Mutating a nanobody against a Bacillales dehydrogenase

The target was a dehydrogenase from Bacillales, or possibly one domain of it: MTLKWKIENSIFDSLFEADVWADSIANEMYAKLYDGYDTCDYKIAYGLAFRLAAIEEFRVITDNSIEDRYKVWVMPSTKGRIFQ

The starting nanobody, numbered sequentially along its chain, was: QVQLQESGGGLVQAGGSLRLSCTTSGFISRNTFISWFRQAPGEEREFVGAIFLRDDRADYADSVKGRFTISRDNAKNTFYLQMNSLKTEDTAVYYCARLKFGNGEPLDYVWGQGTQVTVSS

In silico complex, binder last:
Amino acid sequence: MTLKWKIENSIFDSLFEADVWADSIANEMYAKLYDGYDTCDYKIAYGLAFRLAAIEEFRVITDNSIEDRYKVWVMPSTKGRIFQ
Amino acid sequence: QVQLQESGGGLVQAGGSLRLSCTTSGFISRNTFISWFRQAPGEEREFVGAIFLRDDRADYADSVKGRFTISRDNAKNTFYLQMNSLKTEDTAVYYCARLKFGNGEPLDYVWGQGTQVTVSS
Repeated sequence: MTLKWKIENSIFDSLFEADVWADSIANEMYAKLYDGYDTCDYKIAYGLAFRLAAIEEFRVITDNSIEDRYKVWVMPSTKGRIFQ
Repeated sequence: QVQLQESGGGLVQAGGSLRLSCTTSGFISRNTFISWFRQAPGEEREFVGAIFLRDDRADYADSVKGRFTISRDNAKNTFYLQMNSLKTEDTAVYYCARLKFGNGEPLDYVWGQGTQVTVSS
């Protein structure tokens, strides 16, 4: 199956702005507009990963194999009722 | 398996200082974020600050910037949150968390149990 990606290069100076942005991205991913987000801003990536981890329906997968590229994507969780 | 344990919480007067510790077991990689969050009763958990271990860069929420500092002890798997100029608004349970980005791996994500900080006027 092919994942749908949103790729951005914006970097926020403020943690507050990055966090607000991460919230909007998490909402769009919950609505299934795309499956993965690729960013160069670790603040967005960090905030997004934490938000997605709290969603029971999602299994969160990450990649930072390339320096300053943070990929966060979701797959359906088969155990969506328990956080560990 | 990595576990996190916070310590150092307590009662302190406004204007005072307190240092929290977050001790980890197991392997900590350079692709790891160590972060601090806090939660006051009836409120959502709030980000305080984090350190990215790849280059030891730290970033902080605006509400604590200039007052709080994150550091680590490389000889021990211990991370610190130094809290200065404390305000009653800083009263909360403080959590440390570890988030590790991988190479196409499931998110590695662990919370500590929390430590209470109470700032009296």

All structures and binding changes here were computed predictions, not measurements.

The first mutant, F52M/D59Y/F101V/G104H, was expected to be a far weaker binder than the starting design, which remained the current lead. In the binder's CDR3, F101 had nestled among target residues A45, A49, T62, N64, Y70 and V72, while the G104 backbone had hydrogen-bonded to the target's T62 and D63. The mutant could not be placed reliably. Valine may have been too small to replace the ring, although any of the mutations could have contributed.

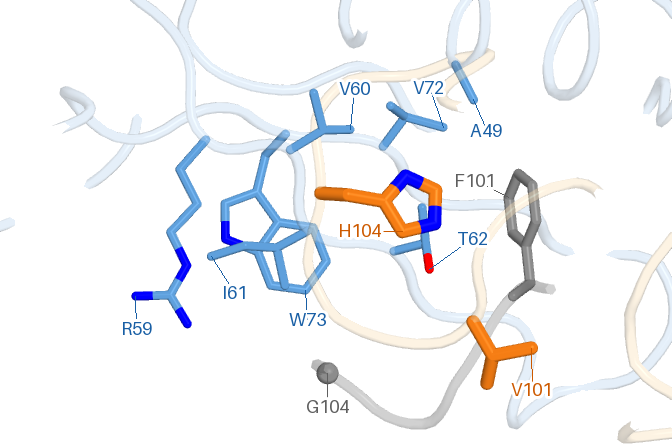
F101V and G104H overlaid on the earlier pose, with old side chains gray, new ones orange, and target residues including A49, T62 and V72 blue. Throughout, dashed lines are the polar contacts of just the one model drawn; a bond that most other predictions lack is treated as absent in the text.

S35Y/D59W/G104R/E105Y was also expected to bind much more weakly. The binder's S35, in CDR1, had hydrogen-bonded to target Y46, its D59, in CDR2, had touched target L15, and its G104 and E105 had paired backbones with target T62. Every replacement was larger, so crowding was plausible, but no dependable complex emerged to show it.

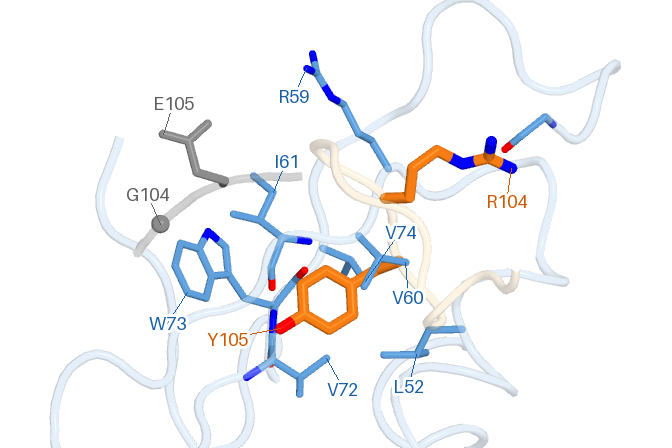
E105Y and G104R overlaid on the earlier pose, near target V60, I61 and W73.

With D59A/L99P/G104L, the prediction was a far weaker binder. L99, in the binder's CDR3, had rested against Y46, A49 and F50 on a target helix. Proline could have removed that packing or bent the loop, but the binding geometry was uncertain and its effect was not isolated.

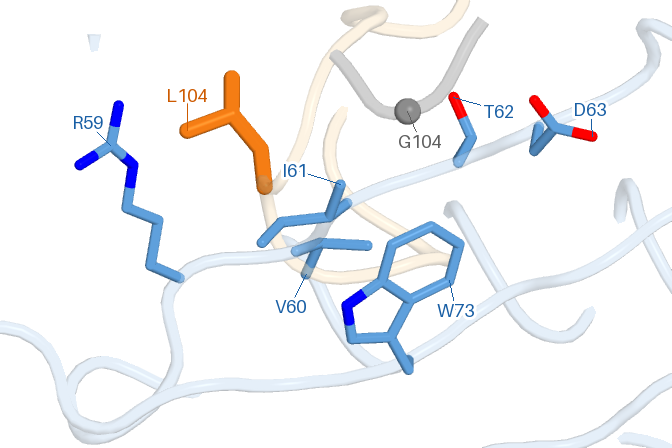
G104L overlaid on the earlier pose, near target I61, T62, D63 and W73.

F52R alone was expected to make a much weaker binder. This CDR2 phenylalanine had only grazed target Y70, and the mutant had no clear placement, so the contacts did not explain a loss this large.

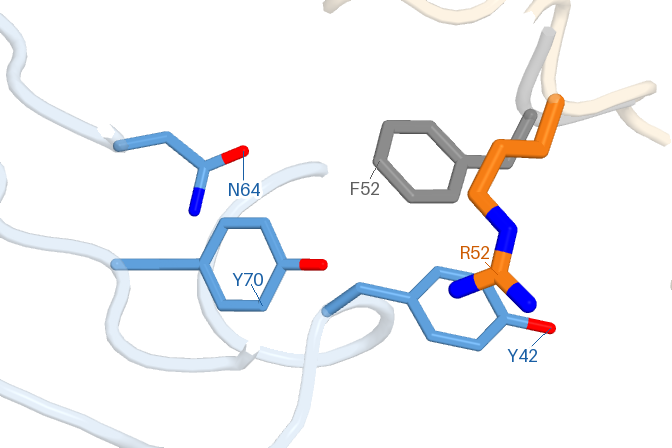
F52R overlaid on the earlier pose, beside target Y42, N64 and Y70.

Next came R54S/L99Y/G102T, expected to bind far more weakly. The binder's R54, in CDR2, had hydrogen-bonded to target N64, and its G102 backbone to target T62 and N64. Glycine can adopt turns that branched threonine resists, which offered one possible reason why no convincing complex formed.

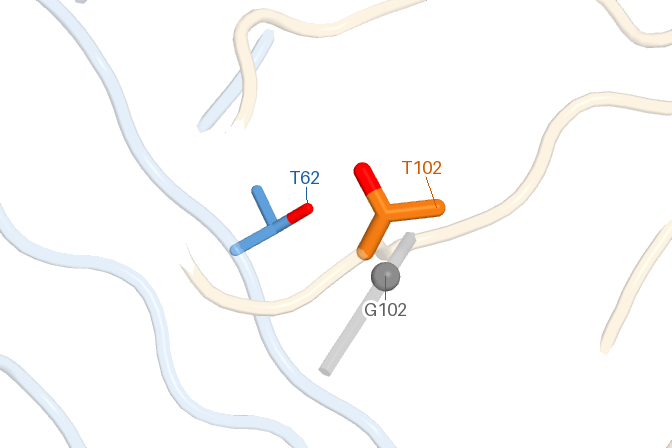
G102T beside target T62.

L99M was expected to be a stronger binder, and it became the current lead. Methionine met the same target residues as leucine: Y46, A49 and F50. Elsewhere, binder N31 gained contact with target N64, while binder A97 lost touch with target F50. The unbranched, flexible side chain may have fitted the helix surface more comfortably while keeping the patch hydrophobic.

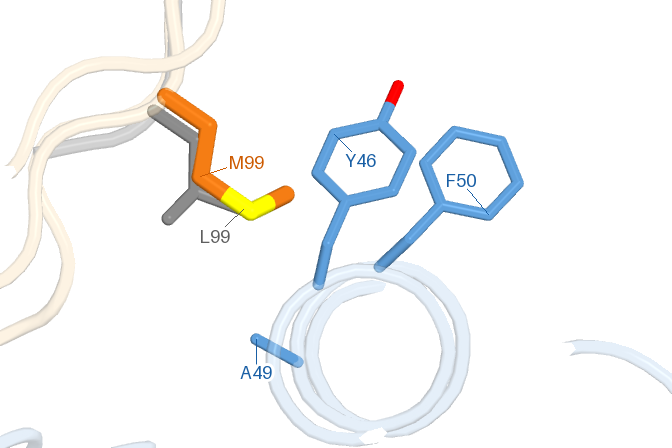
L99M with target Y46, A49 and F50.

Added to that lead, R57E/F101S/Y109F gave what was expected to be a far weaker binder. The binder's R57 had brushed target Y42, and its Y109 had leaned on target F50. The mutant's position was unresolved, but trading the extensively packed F101 ring for a small polar serine seemed the likeliest cause.

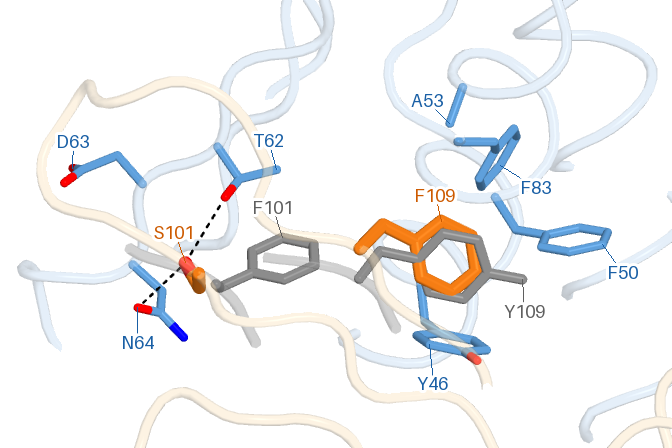
F101S and Y109F with target residues including Y46, F50, T62 and N64.

L107P was expected to bind about as well as the current lead, and was not kept. The CDR3 leucine had contacted target A49, V60 and T62, with a backbone hydrogen bond to V60. Proline, which has no amide hydrogen, still touched V60 and T62 but lost that bond and the A49 contact. Among other shifts, binder F33 and S35 reached target F50, perhaps compensating.

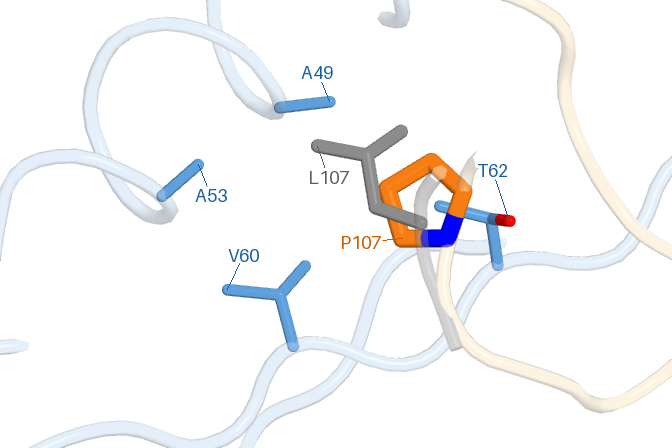
L107P with target A49, A53, V60 and T62.

A much weaker binder was expected from R54L/F101M/G104K. In the current lead, binder R54 had formed salt bridges with target E67 and D68, which leucine could not make. Methionine at binder position 101 was hydrophobic but lacked the flat ring. Either loss might have mattered, and there was no trustworthy structure to consult.

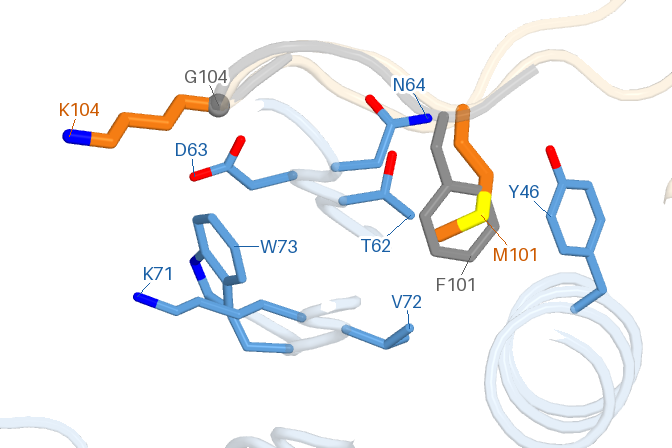
F101M and G104K with target residues including Y46, T62, D63 and W73.

The single CDR1 mutation N31I was expected to weaken binding sharply. The asparagine had lain against target N64, and the mutant found no well-defined position. A branched hydrocarbon may have suited that polar neighbour poorly, or altered the shape of CDR1.

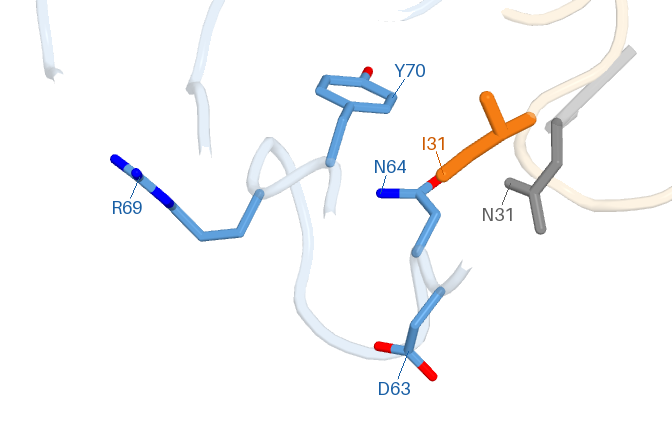
N31I overlaid on the earlier pose, near target D63, N64, R69 and Y70.

R54Y/F101N/G102R/L107S was expected to be a far weaker binder. It removed the binder's salt-bridging arginine and the glycine bonded to target T62 and N64, and put polar groups where F101 and L107 had covered target A49. The complex was too uncertain to interpret, though lost hydrophobic packing probably played a part.

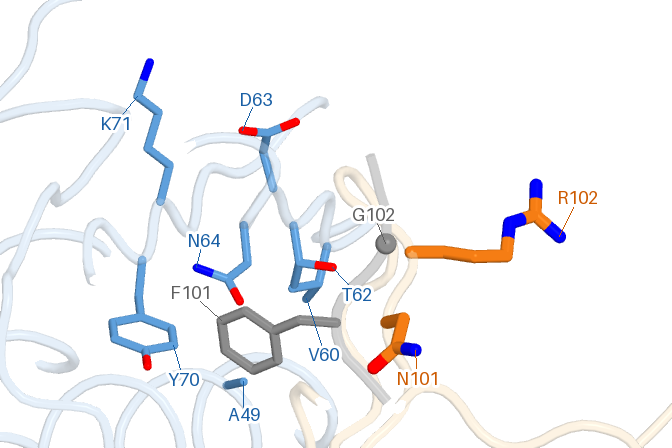
F101N and G102R overlaid on the earlier pose, near target A49, T62, N64 and Y70.

On its own, F101P was expected to bind much more weakly. No reliable arrangement was found. Proline presumably could not span the space from target A45 and A49 to Y70 and V72, and it may also have distorted CDR3.

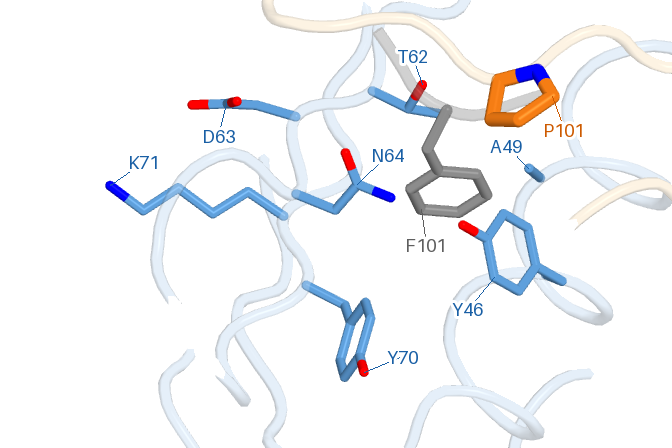
F101P with target residues including A49, T62, N64 and Y70.

M99L/K100N/L107V was expected to be a weaker binder. The restored binder L99 kept the same helix partners, and N100, like the lysine, only skimmed target T62. Binder V107 retained the backbone bond to target V60, but both it and F101 lost contact with target A49. Undoing the favourable methionine probably contributed, and the shorter valine may have added to the cost.

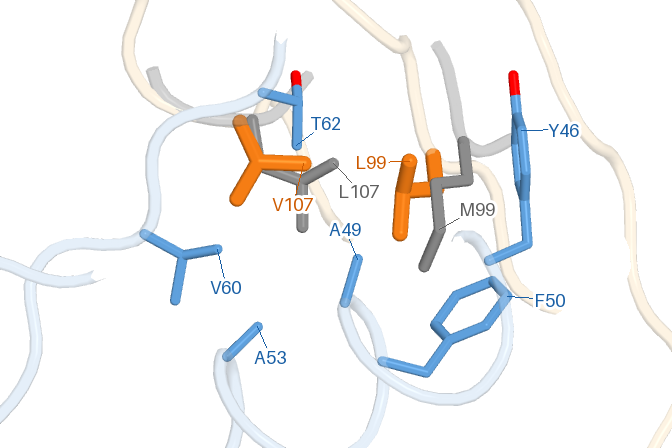
L107V and M99L with target residues including Y46, A49, F50 and V60.

For F33V/D59E/G102A/E105R, the expectation was a far weaker binder. The binder's F33, in CDR1, had sat against target Y42 and Y46, while its G102 and E105 had bonded through their backbones to target T62. Even alanine might have strained the glycine turn, but without a credible complex the cause remained open.

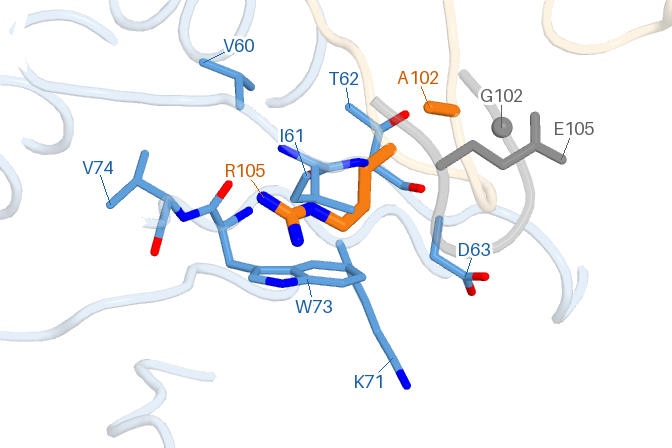
G102A and E105R overlaid on the earlier pose, near target I61, T62, D63 and W73.

L107Y was expected to produce a much weaker binder. Tyrosine kept the leucine's contacts, including the backbone bond to target V60, and also reached target A53. However, binder M99 and F101 both lost target A49, and binder N31 lost target N64. The larger ring seemed to gain its extra contact by displacing its neighbours.

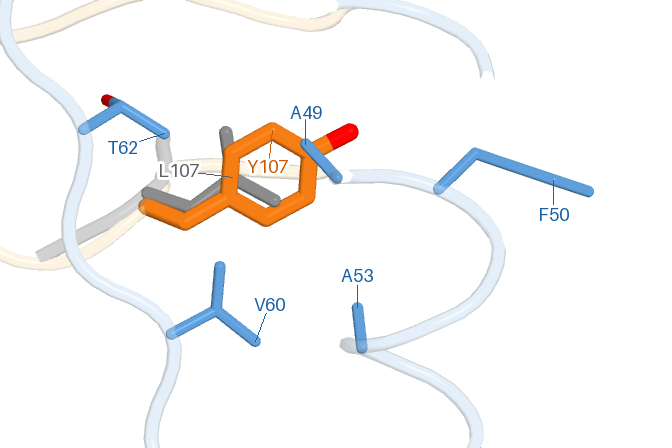
L107Y with target A49, F50, A53, V60 and T62.

Far weaker binding was also expected for G102N. The binder's glycine had held target T62 and N64 through its backbone, and with asparagine the complex became uncertain. Together with the threonine, arginine and alanine mutants, this isolated change suggested that the position needed glycine's small size or flexibility.

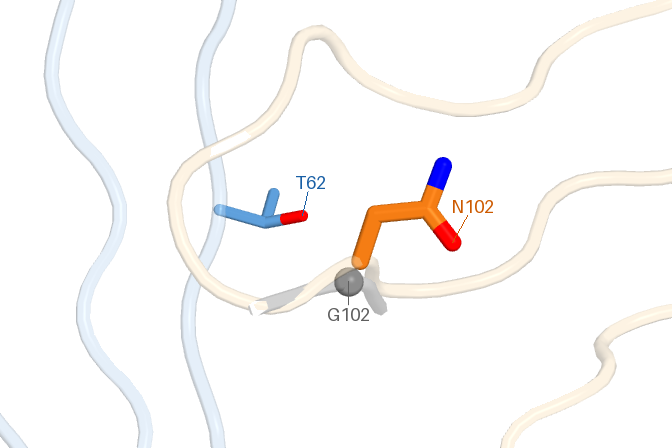
G102N beside target T62.

F101Q was expected to be a far weaker binder too. Glutamine offered a polar amide where the ring had met target A45, A49, Y70 and V72, and no firm placement emerged. Valine, serine, methionine, asparagine and proline had all appeared here in poorly faring mutants, consistent with a site that preferred a broad aromatic side chain.

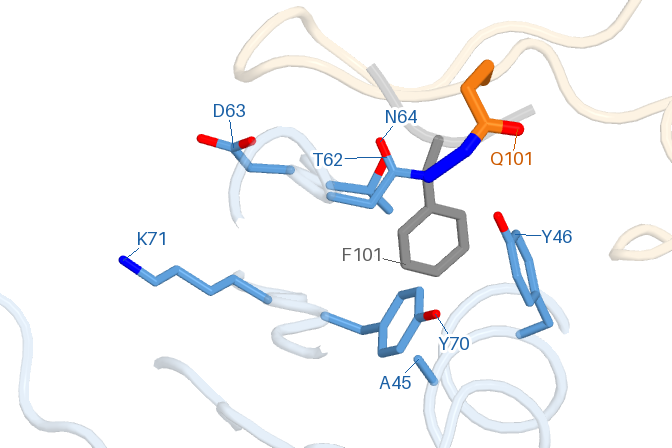
F101Q with target residues including A45, T62, N64 and Y70.

D55N/G104P/E105S/Y109L was expected to be a stronger binder, and its mutations joined M99 in the current lead. Binder P104 gave up glycine's hydrogen bonds to target T62 and D63 but settled against D63 and W73. Binder S105 kept the backbone bond to target T62, L109 still covered target F50, and N55 lightly touched target Y42, where aspartate had had no steady partner.

Elsewhere, the binder's N31 backbone replaced S35 in bonding to target Y46, and its F33 and A97 gained contact with target F50. Proline may have stiffened the loop in a useful shape, which histidine, arginine, leucine and lysine would not have done. Every mutation at 104 had come with others, however, so proline could not be given the credit.

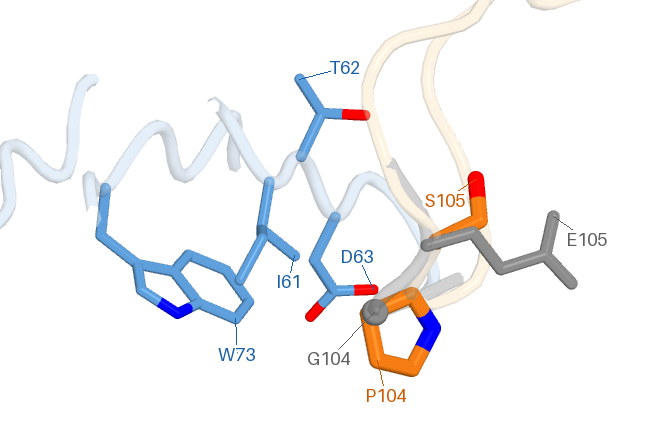
G104P and E105S with target I61, T62, D63 and W73.

With F33S/F52W/K100T, a stronger binder was again expected, and this mutant became the current lead. Binder S33 kept contact with target Y46 but let go of Y42 and F50. Binder F52 had by then rested on target Y42, Y46 and Y70, whereas tryptophan covered Y42, K43 and Y46. Binder T100, like the lysine, hardly met target T62. The smaller serine may have made room for the larger ring, although these mutations were not tested separately.

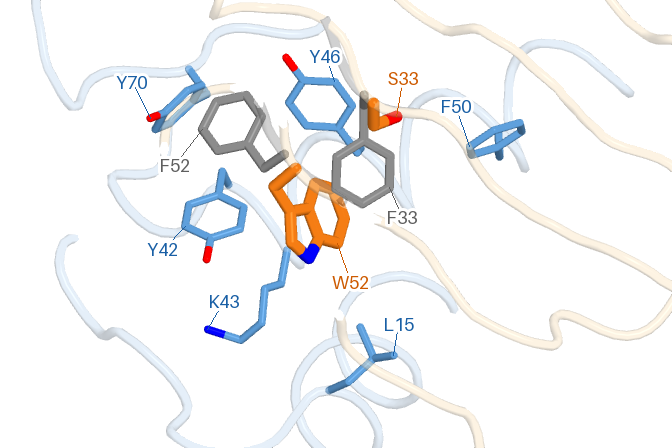
F52W and F33S with target residues including Y42, K43, Y46, F50 and Y70.

The best design overall therefore carried F33S/F52W/D55N/L99M/K100T/G104P/E105S/Y109L, and was expected to be a far stronger binder than the starting nanobody. Its sequence was: QVQLQESGGGLVQAGGSLRLSCTTSGFISRNTSISWFRQAPGEEREFVGAIWLRNDRADYADSVKGRFTISRDNAKNTFYLQMNSLKTEDTAVYYCARMTFGNPSPLDLVWGQGTQVTVSS

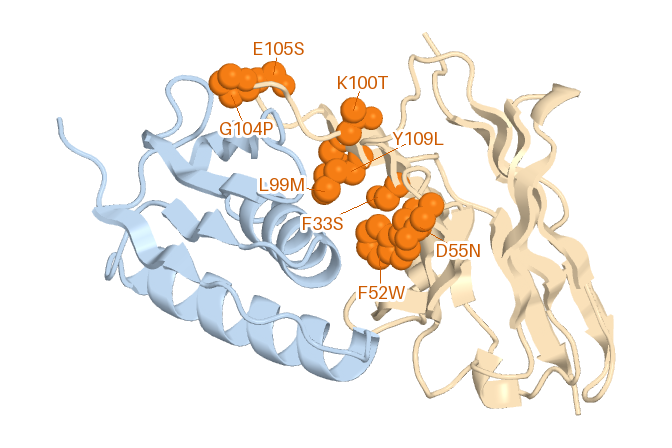
The whole final complex, with the target pale blue, the binder pale orange and the side chains that differ from the start as orange spheres.

For this target, the predictions favoured hydrophobic packing on the helix bearing Y46, A49 and F50, together with backbone hydrogen bonds along V60 to N64. The binder's CDR3 carried much of both. It did best with phenylalanine at 101 between helix and strands, glycine at 102 and flexible methionine at 99. Position 107 suited a moderately sized nonpolar residue, leucine or proline. Framework residues F37 and W111, never mutated, helped L109 cover target F50.

Around that core, the predictions favoured a binder with asparagine at 31 and an aromatic ring at 52, and the best design retained R54 to hydrogen-bond with target Y46, N64 and Y70. The binder's W52 with a small S33, and its P104 with S105, were supported only as parts of combinations. The changes to avoid were replacing F101 or G102, or introducing arginine at 52, isoleucine at 31 or a bulky tyrosine at 107.